# Fitting a nanobody to a lipocalin-like protein

How can a binder grip a surface where charged side chains lie among aromatic rings and prolines? Covering nonpolar groups is generally favorable, but covering a charge strips away its water, a cost that needs repaying. This site on a lipocalin-like domain-containing protein from Mucilaginibacter poses both problems across its strands and loops.

Target sequence: MKINSASKAIILSSLLLILTSFQTADTLKGTWEYAGDIFNDKKEPAPTAYILQRKYTEAHFEAYVIEKGYVPEMYETGDYTLNADSCIEIQTFSTQDSKLLNIPVHYHYKISNDTLILKGILPNGERVEEYWKKVK

Starting binder, a 117-residue nanobody: EVQLVESGGGLVQPGGSLTLSCAASGFTFSSSQMAWYRQAPGKKRELVAYIELYGNTFYMKSVKGRFTISRDNAKNSVYLQMNSLRAEDTAVYYCAAFDGETDSDYWGQGTLVTVSS

In silico complex, binder last:
């Protein structure tokens, strides 16, 4: 007499391998210079005492503060992914007092006349619209 | 006449604290970004901390976590709270204002901070 047996095939080959980033490698790649923002509907100009630049690679960014006569100093790093008009950034390091470390921030992004516009709502509900000009 | 008048400098032991104050007059304070700079003997003047119109701040890495910049628009004043002071913080500290309306930079006379045992 056969004794019952239970067997179950589990297919693990589709373990979300298709969840790799689908970002467009060329869209943000390069160096951008901070040109001010709108924070909770209040316009903040770019600082006059220093320059902030972001360098985006395929999936990462680094940000630098630049003072005339000094070597650039890194102040922030992060990861990002693009999907259509969405940019999700995750700050991985900051020299500043940040409440965003390792927290995904969802932006809508647009590039117009060599200006990157990042518009989003921070986790605390504050609204931000950042302006970044392409550096040649 | 624009004036930026720093105060609160002095002699302090390592690990100590000081609060610097800067009283501003003669320009529209609430429309100016404010900063503290410092200059040690034989060195270039360097940015320490920056505060935007609506209170967002930026700190140089050497002072992050130890220094705090703040502003009080009602008193036309900017402050630098300096904690956990080190010998390398010894410098003359300058208040600066950057007025985007007039495209003008204003500087105080400085206040000396000495950190020595």
């Amino acid at each position: 007499m056969k004794i019952n047996s239970a067997s179950k095939a589990i297919i693990l080959s589709s373990l979300l391998l298709i969840l790799t980033s689908f970002q467009t490698a060329d869209t943000l790649k390069g160096t951008w210079e901070y040109a001010g923002d709108i924070f909770n509907d209040k316009k903040e100009p770019a600082p006059t005492a220093y320059i902030l630049q972001r360098k985006y690679t395929e999936a990462h960014f680094e940000a630098y503060v630049i003072e005339k006569g000094y070597v650039p100093e890194m102040y922030e790093t992060g990861d990002y992914t693009l999907n259509a008009d969405s940019c999700i950034e995750i700050q991985t390091f900051s020299t500043q007092d940040s409440k965003l470390l390792n927290i995904p921030v969802h932006y809508h992004y647009k590039i117009s006349n060599d200006t990157l516009i990042l518009k989003g709502i921070l986790p605390n509900g504050e609204r931000v619209e950042e302006y970044w000009k392409k550096v040649k | 006449e624009v004036q930026l008048v720093e105060s609160g400098g002095g002699l302090v032991q390592p690990g100590g604290s000081l609060t610097l104050s800067c009283a501003a007059s003669g320009f529209t304070f609430s429309s100016s970004q404010m900063a503290w700079y410092r200059q040690a003997p034989g060195k270039k003047r360097e940015l320490v901390a920056y505060i935007e119109l609506y209170g967002n701040t930026f700190y140089m890495k050497s002072v992050k976590g130890r220094f705090t910049i703040s502003r009080d628009n009602a008193k036309n004043s900017v402050y630098l709270q300096m904690n956990s002071l080190r010998a390398e913080d010894t410098a003359v500290y300058y208040c600066a204002a950057f007025d985007g309306e007039t495209d003008s930079d204003y500087w105080g006379q400085g206040t000396l901070v000495t950190v020595s045992s």

All structures here, and all verdicts on whether binding rises, falls or holds steady, are computed rather than measured. Residues are numbered sequentially along each chain, not by an antibody scheme.

At the start, the binder's CDR1 and CDR2 loops meet the target around its Glu44, CDR3 touches target Ala49, and framework residues reach target Glu67, Tyr70 and Glu73. Each design makes one change to the template, meaning the best design so far.

1. Should L53I be considered a downgrade from the template? Yes, a large predicted downgrade. In CDR2, the binder's Leu53 rests against target Glu44 and hydrogen-bonds to it through the backbone. With isoleucine, no reliable bound structure emerges. Isoleucine is equally nonpolar and branches closer to the backbone, but the contacts do not explain the loss.

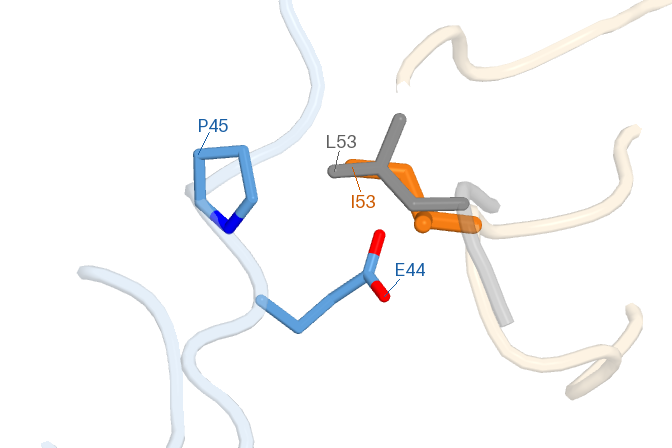
L53I beside target Glu44 and Pro45, with the old side chain in gray, the new one in orange and target residues in blue. Dashes in these pictures mark polar contacts in a single prediction; the discussion ignores those that don't recur across predictions.

2. Could Y54E give the binder a tighter hold on the target? No, the modelled hold is much looser. Tyr54 in CDR2 lies against target Lys42. Glutamate might seem a natural partner for lysine, yet this design cannot be placed on the target with confidence. Perhaps the ring's broad surface matters, or an added acid is unwelcome near target Glu44.

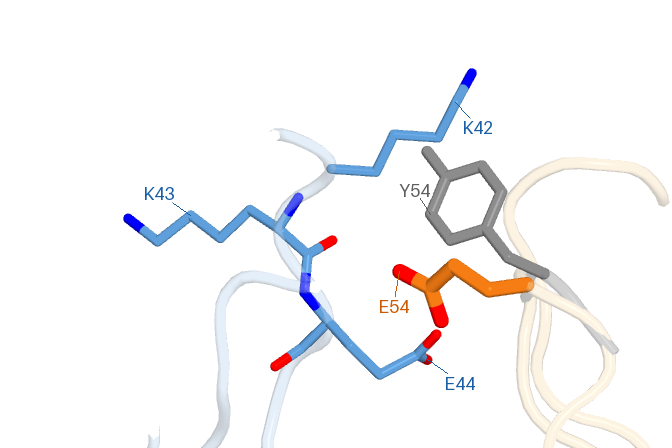
Y54E overlaid on the template's pose, with target Lys42, Lys43 and Glu44.

3. If we introduce Q33E, should we expect the binder to improve? No, expect a steep decline. Gln33 in CDR1 hydrogen-bonds to target Glu44 and the backbone of target Pro45, while the glutamate version finds no convincing fit. Glutamate has nearly the same shape, so the likely trouble is trading a hydrogen-bond donor for a negative charge beside another acid.

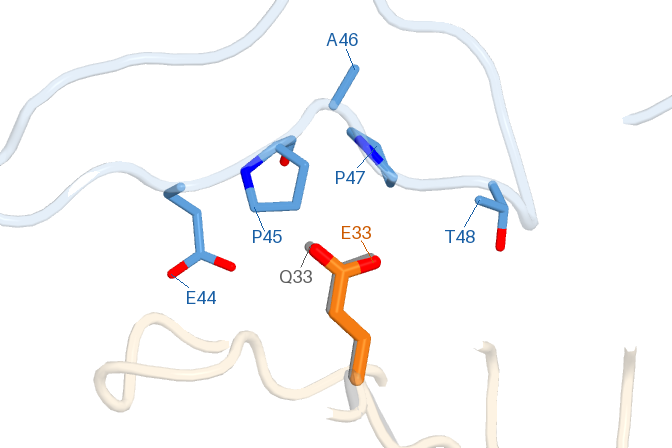
Q33E overlaid on the template's pose, along target Glu44 through Thr48.

4. How should F58K rank against the template in binding the target? Far below it, by prediction. Phe58 in CDR2 nestles among the target's Tyr50, Leu52, Val65, Tyr75 and Gln96. Lysine leaves the binding arrangement uncertain, probably because a flexible, charged chain is a poor substitute for a ring in this largely nonpolar patch. The starting design remains the template.

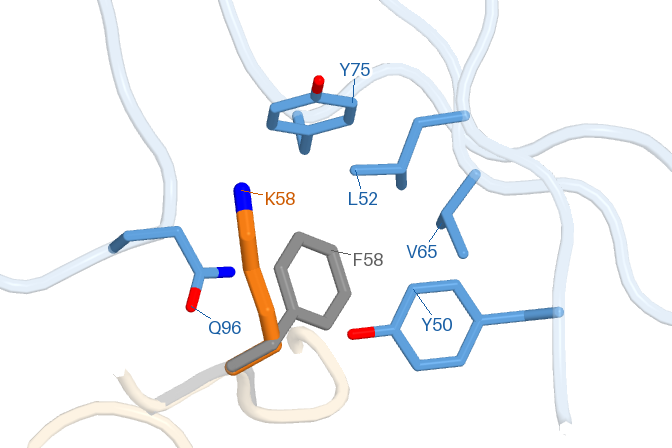
F58K overlaid on the template's pose, among target Tyr50, Leu52, Val65, Tyr75 and Gln96.

5. With N56R, is binding tightened or loosened? Tightened, according to the prediction. Asn56 in CDR2 has no consistent contact with the target, whereas arginine forms a salt bridge with target Asp37 and a hydrogen bond to target Tyr34. Its length and positive charge apparently put an idle position to work. N56R joins the template.

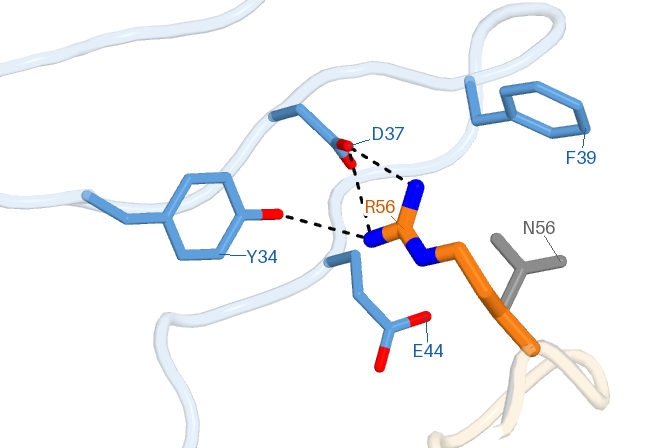
N56R with target Tyr34, Asp37, Phe39 and Glu44.

6. Does L53I hurt or help binding when the template carries Arg56? It is predicted to help. Like leucine in this template, Ile53 touches target Glu44 and Pro45 and makes a backbone hydrogen bond to Glu44. The binder's Arg56 loses its hydrogen bond to target Tyr34, so the contacts offer no clear reason for the gain. Only N56R separates this design from the first one, showing how a change's effect can depend on a nearby residue. L53I is kept.

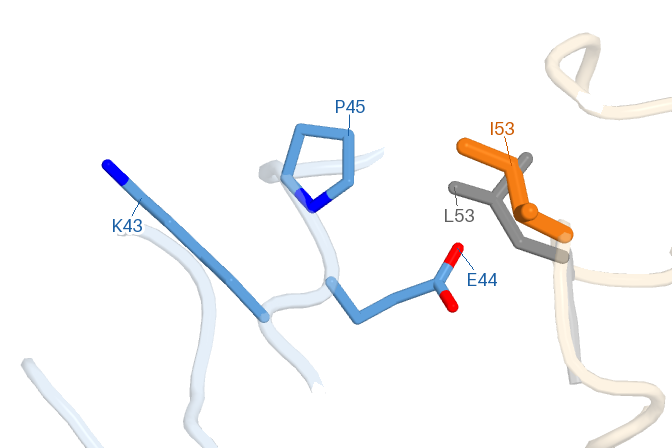
L53I with target Lys43, Glu44 and Pro45.

7. Is F58T a step down from the template? Yes, a long step down in predicted binding. Threonine replaces the ring that spans the patch around target Leu52, Val65 and Tyr75, and no dependable complex results. Since threonine is neutral, lysine's charge is probably not the only way to upset this position: losing the large nonpolar surface may be enough.

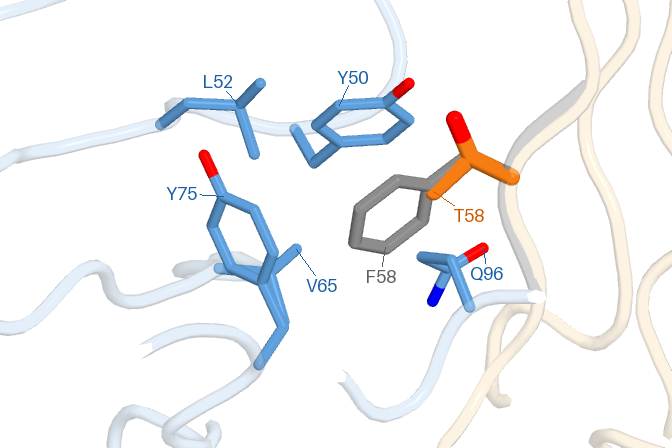
F58T overlaid on the template's pose, among target Tyr50, Leu52, Val65, Tyr75 and Gln96.

8. Could E52L strengthen the binder's grip? Yes, the computed grip is tighter. Glu52 in CDR2 holds its negative charge close to target Glu44. Leucine keeps contact with that residue and adds target Pro47, plausibly replacing repulsion with nonpolar packing. Meanwhile, the binder's Gln33 shifts from target Glu44 and Pro45 to Pro47 and the backbones of Ala46 and Thr48, and binder Glu46 loses touch with target Tyr70. E52L is carried forward.

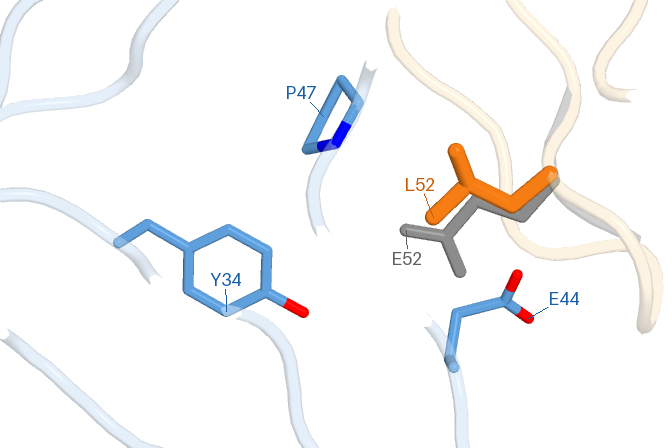
E52L with target Tyr34, Glu44 and Pro47.

9. Should we expect an improvement from I53S? No, expect a large decline. Serine keeps the backbone hydrogen bond to target Glu44 and even adds another bond to it, but gives up isoleucine's contact with target Pro45. The binder's Gln33 also returns to its earlier partners. The extra hydrogen bond seemingly cannot repay the lost nonpolar packing.

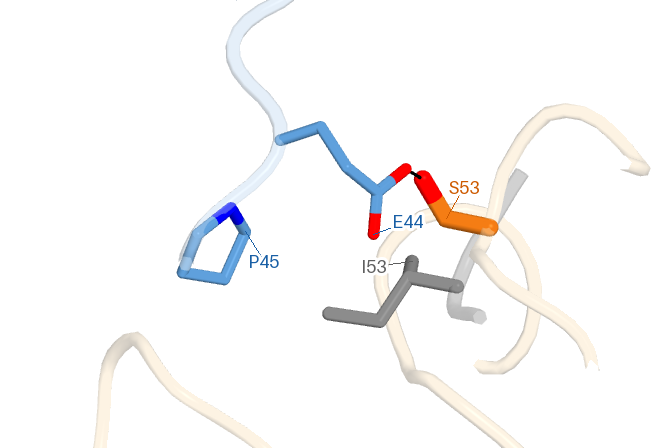
I53S with target Glu44 and Pro45.

10. Where should Q33V rank relative to the template? Far below it in modelled binding. In this template, the binder's Gln33 lies against target Pro47 and hydrogen-bonds to target Ala46 and Thr48. Valine's short side chain can form no such bonds, and the design has no trustworthy placement. Together with Q33E, this suggests that the position needs both reach and a hydrogen-bond donor.

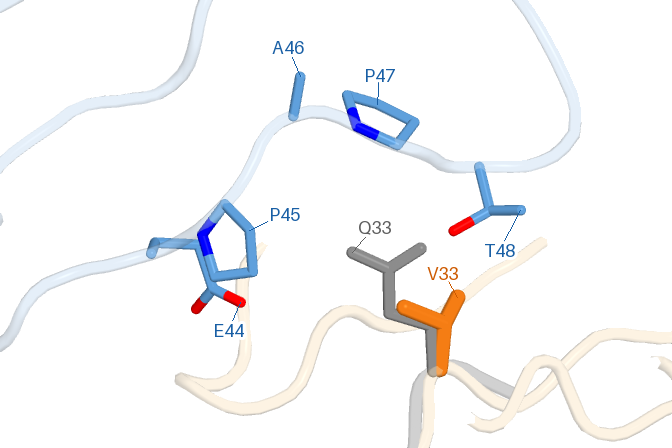
Q33V overlaid on the template's pose, along target Glu44 through Thr48.

11. Does T57S tighten binding or loosen it? Seemingly neither, as computed. Thr57 in CDR2 only grazes target Gln96, and serine does the same. The methyl group that distinguishes them appears to contribute little at the interface. The template keeps threonine.

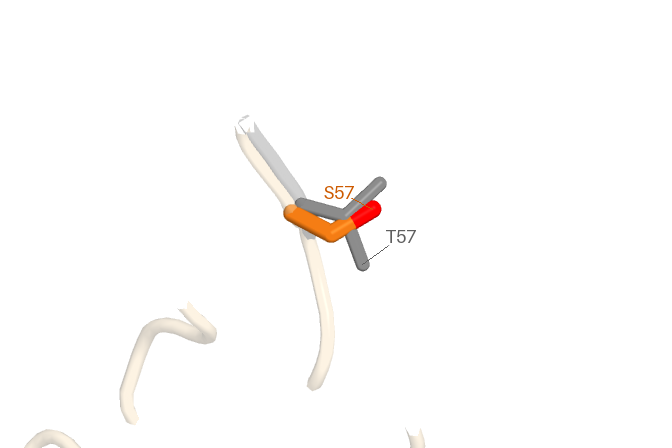
T57S, with no target residue near enough to be drawn.

12. Does F58H hurt or help binding? It hurts badly in the prediction. Histidine offers an aromatic ring where phenylalanine meets the patch around target Val65 and Tyr75, yet no well-defined complex emerges. Its ring is smaller and more polar. All three replacements here point toward a need for hydrophobic bulk.

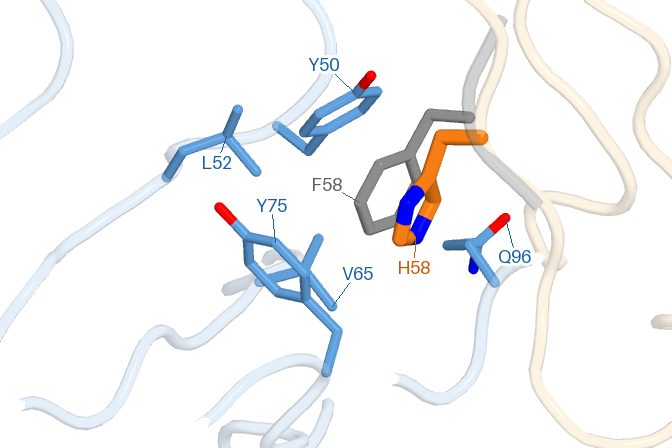
F58H among target Tyr50, Leu52, Val65, Tyr75 and Gln96.

13. Should R56V count as a downgrade? Yes, a severe one is predicted. The binder's Arg56 now pairs with target Asp37 and leans on target Phe39, whereas valine leaves the binder's position unresolved. Valine cannot make the salt bridge and may be too short to reach the ring, which supports the idea that charge and length make arginine useful here.

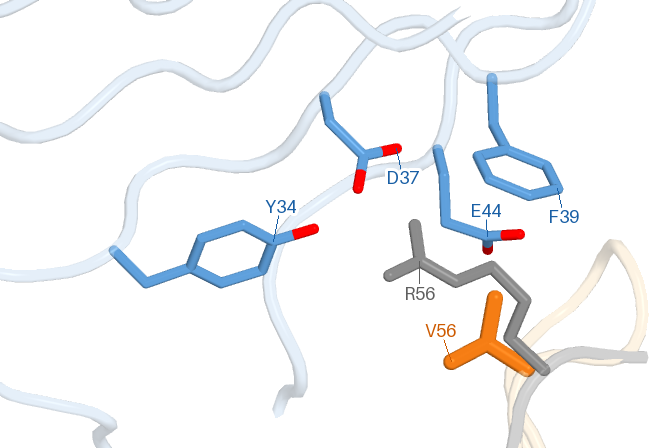
R56V overlaid on the template's pose, with target Tyr34, Asp37, Phe39 and Glu44.

14. Could G100Y give the binder a firmer hold? Yes, a firmer hold is predicted. Gly100 in CDR3 makes no lasting contact, while tyrosine settles against target Pro45. Aromatic faces pair well with proline rings, which may account for the gain. The binder's Gln33 also switches back to target Glu44 and Pro45, and binder Glu46 regains target Tyr70. G100Y enters the template.

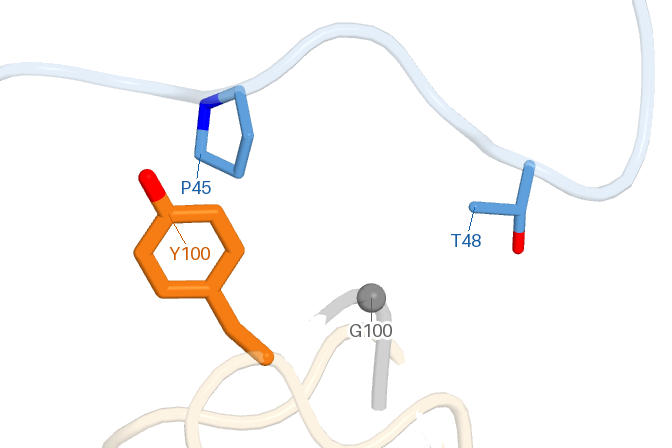
G100Y with target Pro45 and Thr48.

15. If we introduce I53K, should the binder improve? No, expect a sharp decline. Lysine preserves the contact and backbone hydrogen bond with target Glu44 but forms no salt bridge to it. Contact with target Pro45 disappears, as does a backbone hydrogen bond from binder Tyr54 to target Glu44. As with serine, losing the fit against the proline may be costly. The template keeps isoleucine.

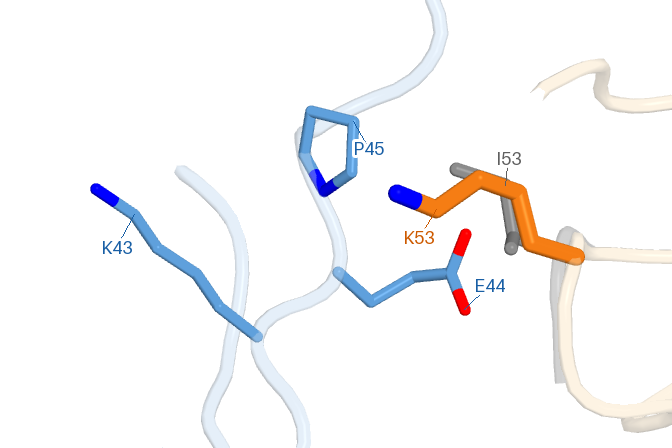
I53K with target Lys43, Glu44 and Pro45.

The best design combines E52L, L53I, N56R and G100Y. Its interface is modelled with confidence, and its predicted binding is far better than that of the start.

Final sequence: EVQLVESGGGLVQPGGSLTLSCAASGFTFSSSQMAWYRQAPGKKRELVAYILIYGRTFYMKSVKGRFTISRDNAKNSVYLQMNSLRAEDTAVYYCAAFDYETDSDYWGQGTLVTVSS

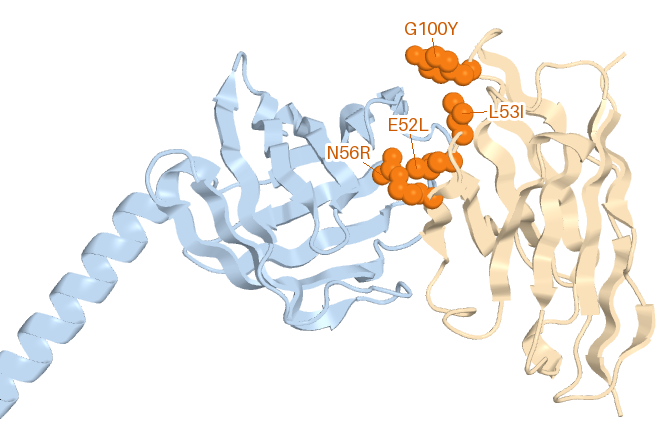
The whole final complex, with the target in pale blue, the binder in pale orange and the side chains that differ from the start as orange spheres.

What does this target want from a binder? The predictions favor uncharged side chains around target Glu44 and the nearby prolines: leucine at binder position 52, isoleucine at 53 provided Arg56 is present, and tyrosine at 100. They favor a long, positive side chain at 56 to meet target Asp37. They also favor keeping the binder's Gln33 for hydrogen bonding, Tyr54 against target Lys42, and Phe58 in the nonpolar patch. Position 57 tolerates serine, and the framework contacts remain untested.

The predictions argue against acids at binder positions 33, 52 and 54, valine at 33 or 56, and polar or charged replacements at 53 or 58, even when a hydrogen bond or an opposite charge looks within reach.